# Fitting a nanobody to an HMA domain

How does a binder grip a surface that mixes exposed backbone, charged side chains and hydrophobic patches? Polar groups need new partners when they give up water, while hydrophobic groups need a close fit. That is the problem posed by this target, an HMA domain-containing protein from the Bacteroidota/Chlorobiota group. Every structure and binding outcome here is computed rather than measured.

Target sequence: MDVLVFKTNVKSKNALRDIQLQLSQIPDILKWNLDLADCDKVLRIETISLSAQKIIDILHTLGFQCEEL

Starting nanobody: QVQLQESGGGLEQAGDSLRLSCAASGLISGNTLFGWFRQAPGKEREFVAYISVGTGKTYYTNSVKGRFTISRDNAKNTVYLQMNSLKPEDTAVYYCARIDRSPVEGGRELYTYWGQGTQVTVSS

Predicted complex (target, then binder):
């Protein structure tokens, strides 16, 4: 059981829907949130055994910046 | 209404095998996980295994990998934990869990349901 936390540049509800679709396909993810009102657009993921690099790769593939905090 | 009832616990010797069952009720979806957790005396409840209803993918804590297998029978709506090569360190109350993962705006949330627990005791 791990918590992963990232700073991102996700700025819109449309971008969030794309991220939600990709994350929904990962069985290792238990829960997650991203607060668009937050200045750092922090993505918080609670997972069983997922590496932070997997999340970074997904966001980069979707065209977003993603940095583990 | 979601209900979970564990059975199959007992006293075993180290090296033996035991199978736990969890009879589940209530409507499930592809977003449902079933799991087993355990709590040894004086310790916090810890994750043992999950199975995803939607994908069938399984997950295990490191100390049980290669020894324990989680599975599910769709027709009986029953979740199993096959425990092989038991060790005294496996002594605990084992809890069945149902975890519903719900999409929400800006993320995903969890709703967890627990069984009553079944005791497993492994002597050396």
């Amino acid at each position: 059981m791990d918590v992963l936390v990232f700073k991102t540049n996700v700025k819109s509800k449309n971008a969030l829907r794309d991220i939600q679709l990709q994350l929904s396909q990962i069985p290792d993810i238990l829960k997650w949130n991203l607060d668009l009102a937050d200045c750092d657009k922090v993505l918080r993921i609670e997972t069983i055994s997922l590496s932070a690099q997997k999340i970074i790769d997904i966001l980069h593939t979707l065209g977003f910046q993603c940095e583990e905090l | 209404q979601v209900q979970l009832q564990e059975s199959g616990g007992g006293l075993e010797q180290a090296g033996d095998s035991l199978r736990l069952s969890c009879a589940a009720s209530g409507l499930i979806s592809g977003n449902t996980l079933f799991g087993w957790f355990r709590q040894a005396p004086g310790k916090e409840r810890e994750f043992v295994a999950y199975i995803s209803v939607g994908t069938g993918k399984t997950y295990y804590t490191n100390s049980v990998k290669g020894r324990f297998t989680i599975s599910r029978d769709n027709a009986k709506n029953t979740v199993y934990l096959q425990m092989n090569s038991l060790k005294p360190e496996d002594t605990a109350v084992y809890y069945c869990a149902r975890i519903d993962r719900s999409p929400v705006e800006g993320g995903r949330e969890l709703y967890t349901y627990w069984g009553q627990g079944t005791q497993v005791t492994v002597s050396s």

Numbering runs sequentially along each chain, not by an antibody scheme.

In the starting model, the binder's CDR3 pairs backbone to backbone with a target strand at W32 and L34 and reaches a target helix at K13 and Q20. CDR2 meets target loop residues P27, D28 and I48. Each variant is compared with the template, the best design so far, and its mutations carry forward only if it improves on that template.

## 1. G107V

Is binding increased, decreased or unchanged by G107V?

Decreased, and greatly, in the prediction. Binder G107 hydrogen-bonds through its backbone to target Q20, whereas the valine variant cannot be placed reliably. Glycine may allow a turn or close approach that a branched side chain obstructs.

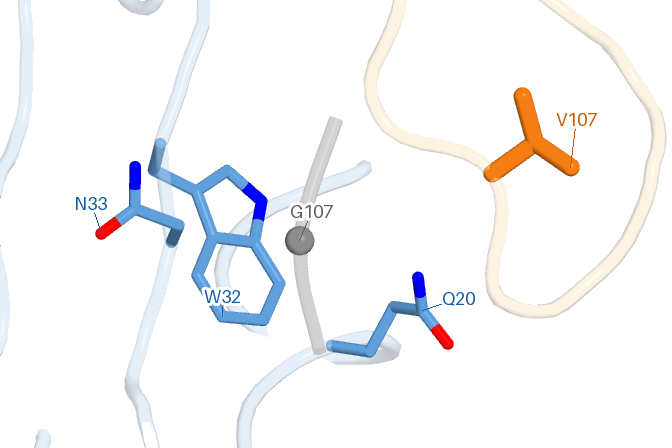
G107V laid onto the template's pose, with the old side chain gray, the new one orange and target Q20, W32 and N33 blue. The close-ups each come from a single predicted structure, whose polar contacts are dashed; some don't hold up in repeat predictions, and the text doesn't count them.

## 2. R108D

Relative to the template, would R108D be expected to raise or lower binding?

Lower it, most likely by a lot. Binder R108 lies against target K31 and W32, pairs with the W32 backbone and hydrogen-bonds to the I29 backbone. With aspartate, no dependable pose emerges. Its short, acidic side chain probably can neither span this strand nor donate a hydrogen bond.

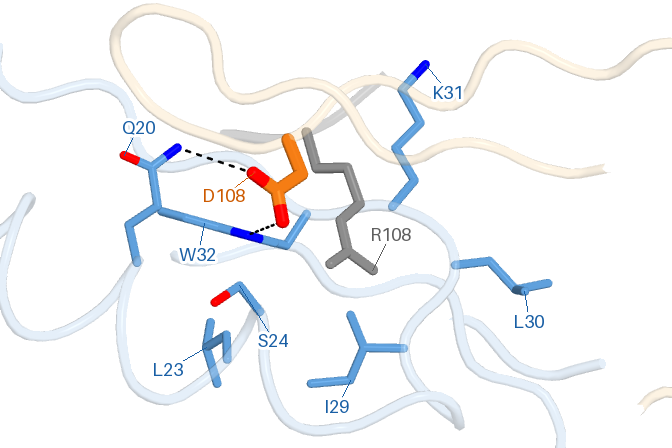
R108D beside target I29, L30, K31 and W32.

## 3. R101Y/G107A/R108E

Is the R101Y/G107A/R108E variant going to bind worse?

Yes, far worse, by prediction. Besides altering binder positions 107 and 108, it replaces R101, which hydrogen-bonds to the backbone of target P27 and I29 and rests on L30. The modelled complex is too uncertain to apportion blame.

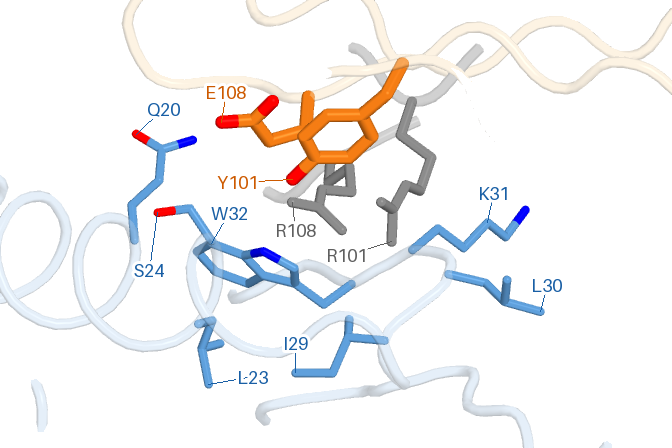
R108E and R101Y laid onto the template's pose, near target I29, L30, K31 and W32.

## 4. G106W/G107Y/L110Q

Is there any binding benefit from G106W/G107Y/L110Q?

None; it is a large predicted liability. In the template, the two glycines make backbone hydrogen bonds to target L34 and Q20, and binder L110 covers target L30 and K31. The variant finds no convincing placement. Aromatic crowding and lost hydrophobic packing are both plausible causes.

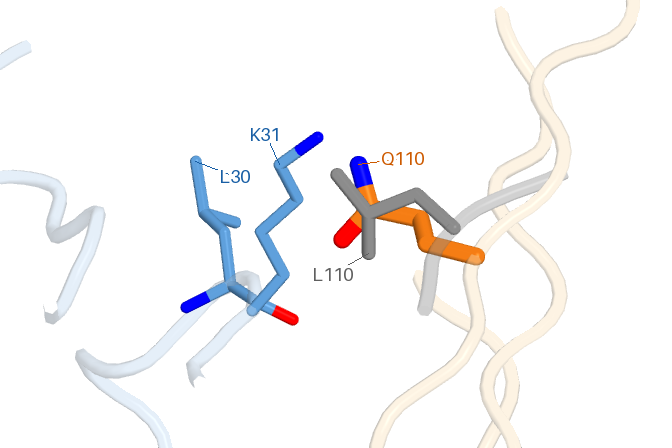
L110Q laid onto the template's pose, beside target L30 and K31.

## 5. Y59N/P103R/R108S

Does Y59N/P103R/R108S cost us anything in binding?

Yes, much predicted binding is lost. Binder S108 still bonds to the target W32 backbone but gives up the I29 bond and the packing on K31 and W32. Binder N59 bonds to target D28 and S49 but loses tyrosine's packing on D28 and I48. New contacts, including those from binder R103 to target Q20 and S24, apparently cannot compensate.

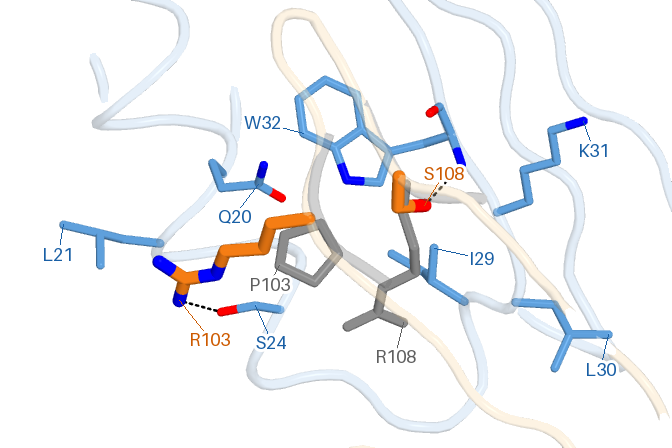
R108S and P103R with target Q20, S24, I29, K31 and W32.

## 6. L33G/Y59E/G106S

Does L33G/Y59E/G106S leave the target bound more firmly than the template does?

No, much less firmly in the model, with no trustworthy pose. Binder L33 only grazes target L30, while Y59E puts an acid where tyrosine meets target D28, and G106S alters a strand-pairing residue. Charge repulsion is possible, but no mutation is isolated.

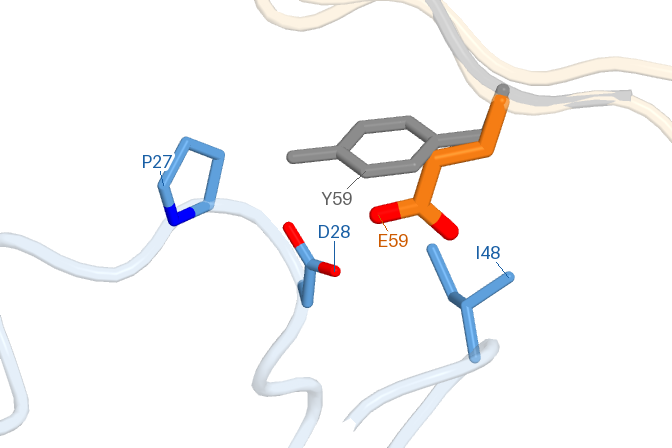
Y59E laid onto the template's pose, near target P27, D28 and I48.

## 7. G106T

Should binding after G106T be classed as increased, decreased or unchanged?

Increased, the model predicts. Binder T106 keeps the backbone pairing with target L34 and adds packing against L16, while binder E105 gains packing against target K13. Threonine suits extended backbones and probably fills space that glycine leaves empty. This variant becomes the template.

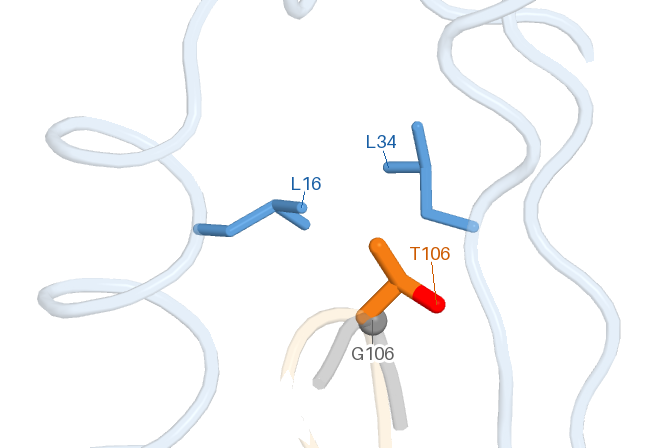
G106T with target L16 and L34.

## 8. V104T

Would V104T be expected to raise or lower binding?

Raise it, most likely. Both residues hydrogen-bond to target Q20 through their backbone, so the direct contacts do not explain the gain. Binder T106 acquires a hydrogen bond to target N33, suggesting that the loop settles differently. V104T joins G106T in the template.

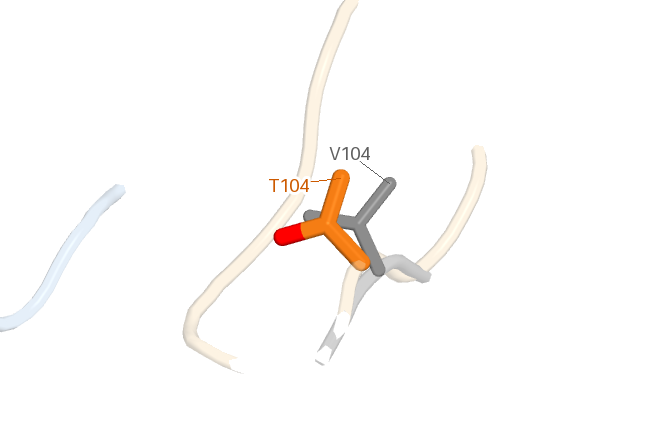
V104T, with no target residue close enough to draw.

## 9. Y59Q

Will the Y59Q variant bind the target worse?

Yes, the prediction is far worse. Binder Y59 hydrogen-bonds to target D28 and lies against D28 and I48; glutamine retains only the D28 packing. Other contacts shift too, with binder R101 losing its packing on target L30. The ring probably helps seat CDR2 in this template.

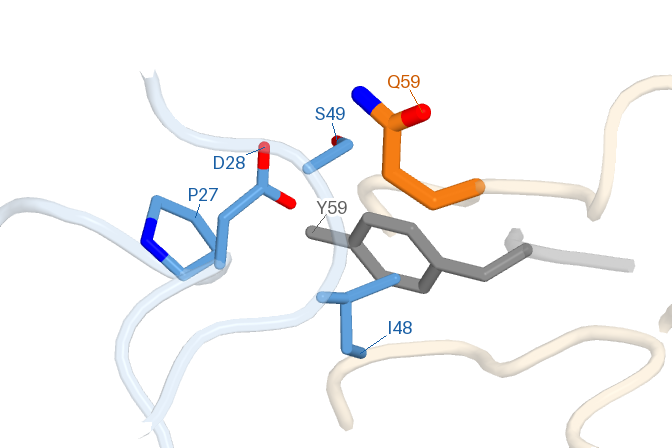
Y59Q among target P27, D28, I48 and S49.

## 10. L33I/K57Y/R108Q

Any binding benefit from L33I/K57Y/R108Q?

None; it is a predicted liability. Binder position 57 trades its salt bridge with target D28 for packing and a hydrogen bond, while binder Y59 loses hold of D28. Binder Q108 keeps arginine's strand contacts, and position 33 stays marginal. The disturbance around target D28 may matter, though this variant alone cannot show it.

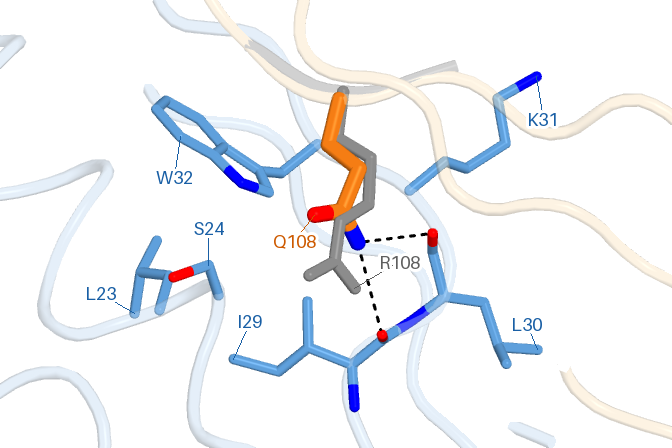
R108Q with target I29, L30, K31 and W32.

## 11. R108Q

Does R108Q alone cost any binding?

No cost; predicted binding holds about level. Glutamine keeps the pairing and packing with target W32 and hydrogen-bonds to the backbone of I29 and L30, though the K31 packing goes. A neutral donor of sufficient length thus seems able to replace arginine. The template stays as it is.

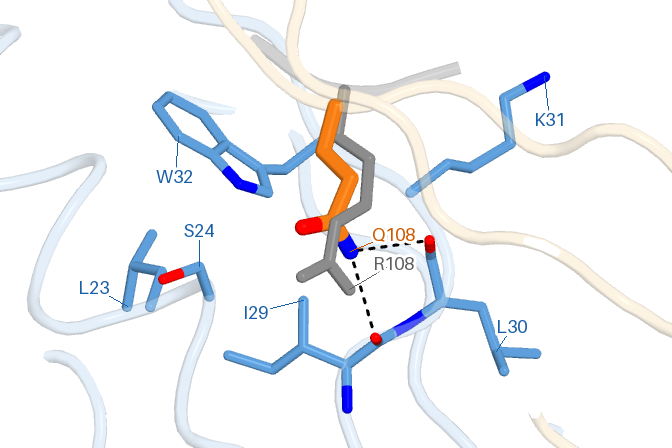
R108Q alongside target I29 through W32.

## 12. K57Y

Is the target held more firmly with K57Y alone?

No, less firmly, according to the model. Binder K57 forms a salt bridge with target D28, which tyrosine hardly reaches. Losing that charge pair without compensation probably explains the decline, and it may contribute to the result of variant 10.

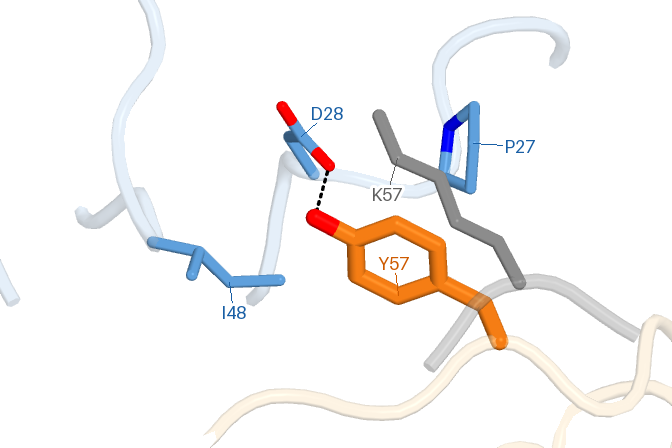
K57Y near target P27, D28 and I48.

## 13. E105V/R108L/L110I

Does E105V/R108L/L110I leave binding increased, decreased or unchanged?

Decreased, as computed. Binder V105 touches target K13 but cannot form glutamate's salt bridge. Binder L108 preserves the strand packing and pairing but loses the bond to target I29, and binder I110 only brushes target L30. Any of these losses could contribute.

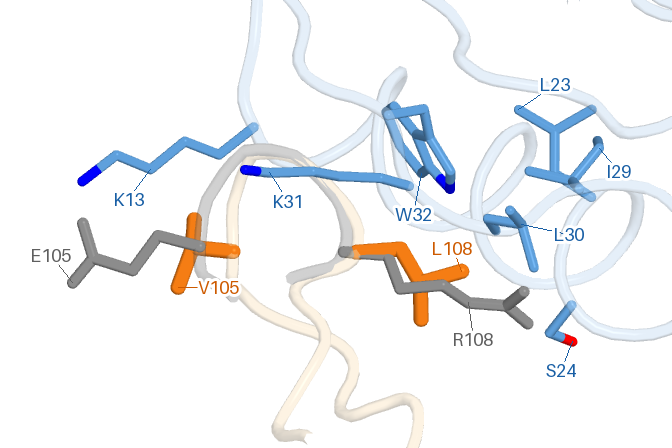
R108L and E105V with target K13, I29, K31 and W32.

## 14. K57N/T104L/T106L

Relative to the template, should K57N/T104L/T106L raise or lower binding?

It is expected to lower it sharply, leaving no reliable pose. The variant removes the binder's charged partner for target D28 and both recently added threonines, including the one bonded to target N33. Leucine may be too bulky or too nonpolar here, but the effects cannot be separated.

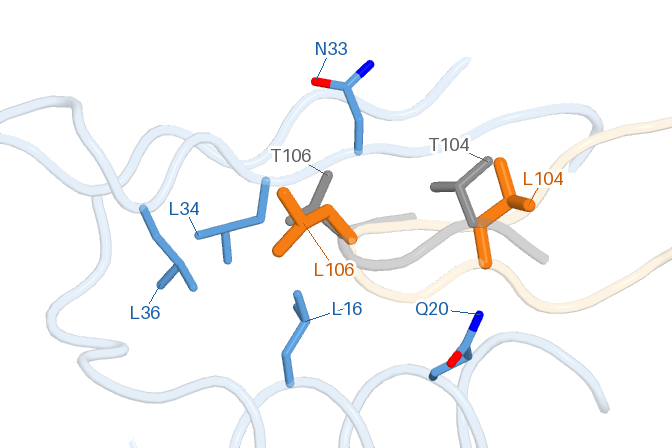
T106L and T104L near target L16, Q20, N33 and L34.

## 15. K57Y/I99F/R108Q

Is the K57Y/I99F/R108Q variant going to bind worse?

No, it is predicted to bind better. Binder I99 has no steady target contact, whereas F99 reaches target M1 and L30. Binder L33, F37 and F47 gain packing on target P27, M1 and I48, respectively, and binder Q108 bonds to the strand backbone. Meanwhile, target D28 loses its salt bridge and its contacts with binder Y59.

Broader hydrophobic packing plausibly outweighs those losses. K57Y alone is unfavorable and R108Q neutral, but I99F is never tested alone, so the gain belongs to the combination. All three mutations enter the template.

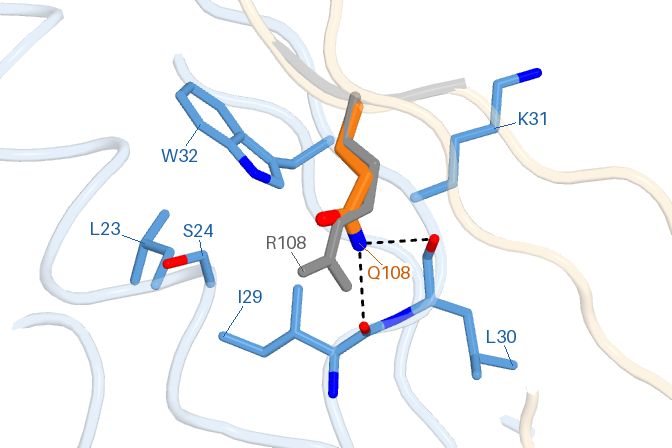
R108Q next to target I29, L30, K31 and W32.

## 16. G107D

Does G107D bring any binding benefit?

None; the predicted penalty is large. The template's G107 backbone bonds to target Q20, but the aspartate variant has no credible pose. Since chemically different valine fares similarly, this position probably needs glycine's small size or flexibility.

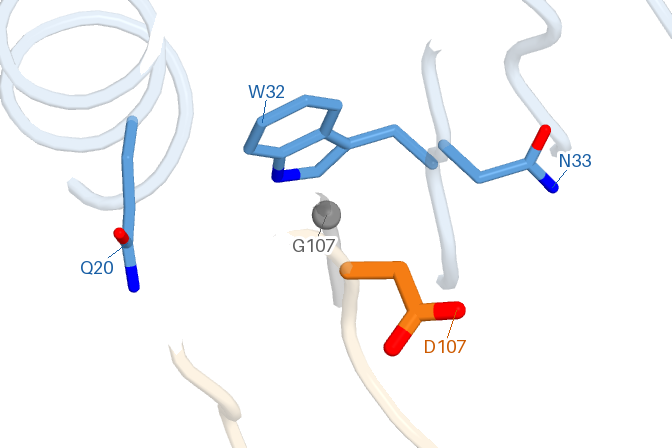
G107D near target Q20, W32 and N33.

## 17. Q108A

Is there a binding cost to Q108A?

Yes, a heavy one in the model. Alanine retains the backbone pairing with target W32 but loses the packing on it and the hydrogen bonds to the I29 and L30 backbone. Main-chain pairing alone therefore appears insufficient here.

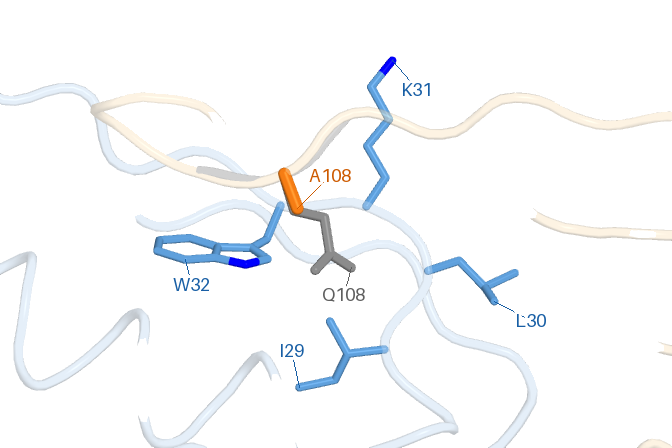
Q108A with target I29, L30, K31 and W32.

## 18. T32I/T106G/Q108R

Would T32I/T106G/Q108R hold the target more firmly than the template does?

No, less firmly, by prediction. Binder position 32 makes no steady contact either way. Binder G106 keeps its pairing with target L34 but loses L16 and N33, while binder R108 still engages the strand. Loss of the threonine is the likeliest cause given variants 7 and 11, though it is not isolated here.

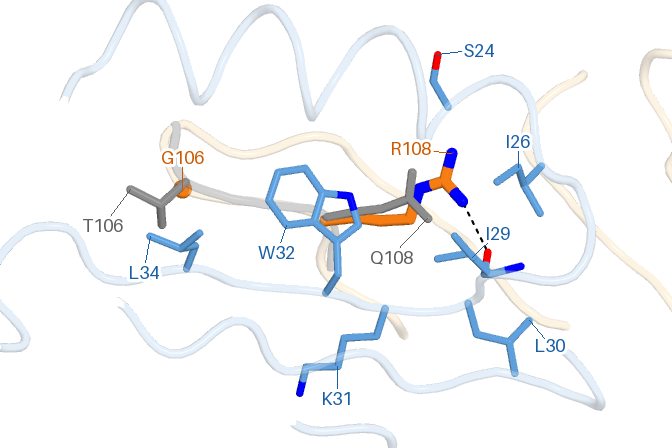
Q108R and T106G with target I29, L30, K31, W32 and L34.

## What the predictions favor

The best design is variant 15, which carries K57Y/I99F/V104T/G106T/R108Q. Its modelled interface is confident, and its predicted binding is far better than that of the start.

Final sequence: QVQLQESGGGLEQAGDSLRLSCAASGLISGNTLFGWFRQAPGKEREFVAYISVGTGYTYYTNSVKGRFTISRDNAKNTVYLQMNSLKPEDTAVYYCARFDRSPTETGQELYTYWGQGTQVTVSS

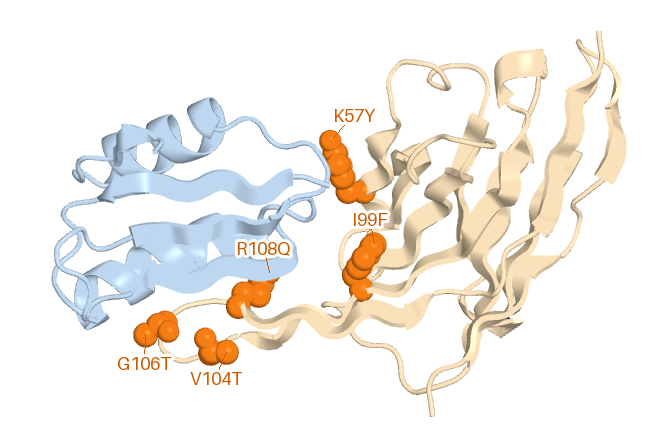
The final complex, with the target pale blue, the binder pale orange and side chains that differ from the start as orange spheres.

The predictions favor a CDR3 that pairs with the target strand and reinforces that pairing with side chains. Binder position 108 does best with a long hydrogen-bond donor, glutamine or arginine, that reaches the target I29 backbone and lies against W32. Threonine is favored at binder 104 and 106, the latter meeting target L16 and N33, and glycine at binder 107.

Around this core, the best model covers target M1, P27, L30 and I48 with hydrophobic and aromatic binder residues, including F47, Y50, F99 and L110. Binder R101 bonds to the target P27 backbone, and binder E105 and E109 pair with target K13 and K31. Tyrosine is preferred to glutamine at binder 59.

The changes to avoid, on these predictions, are adding a side chain at binder 107, placing a short or acidic one at 108, removing the ring at 59, and giving up the salt bridge at 57 without a gain elsewhere.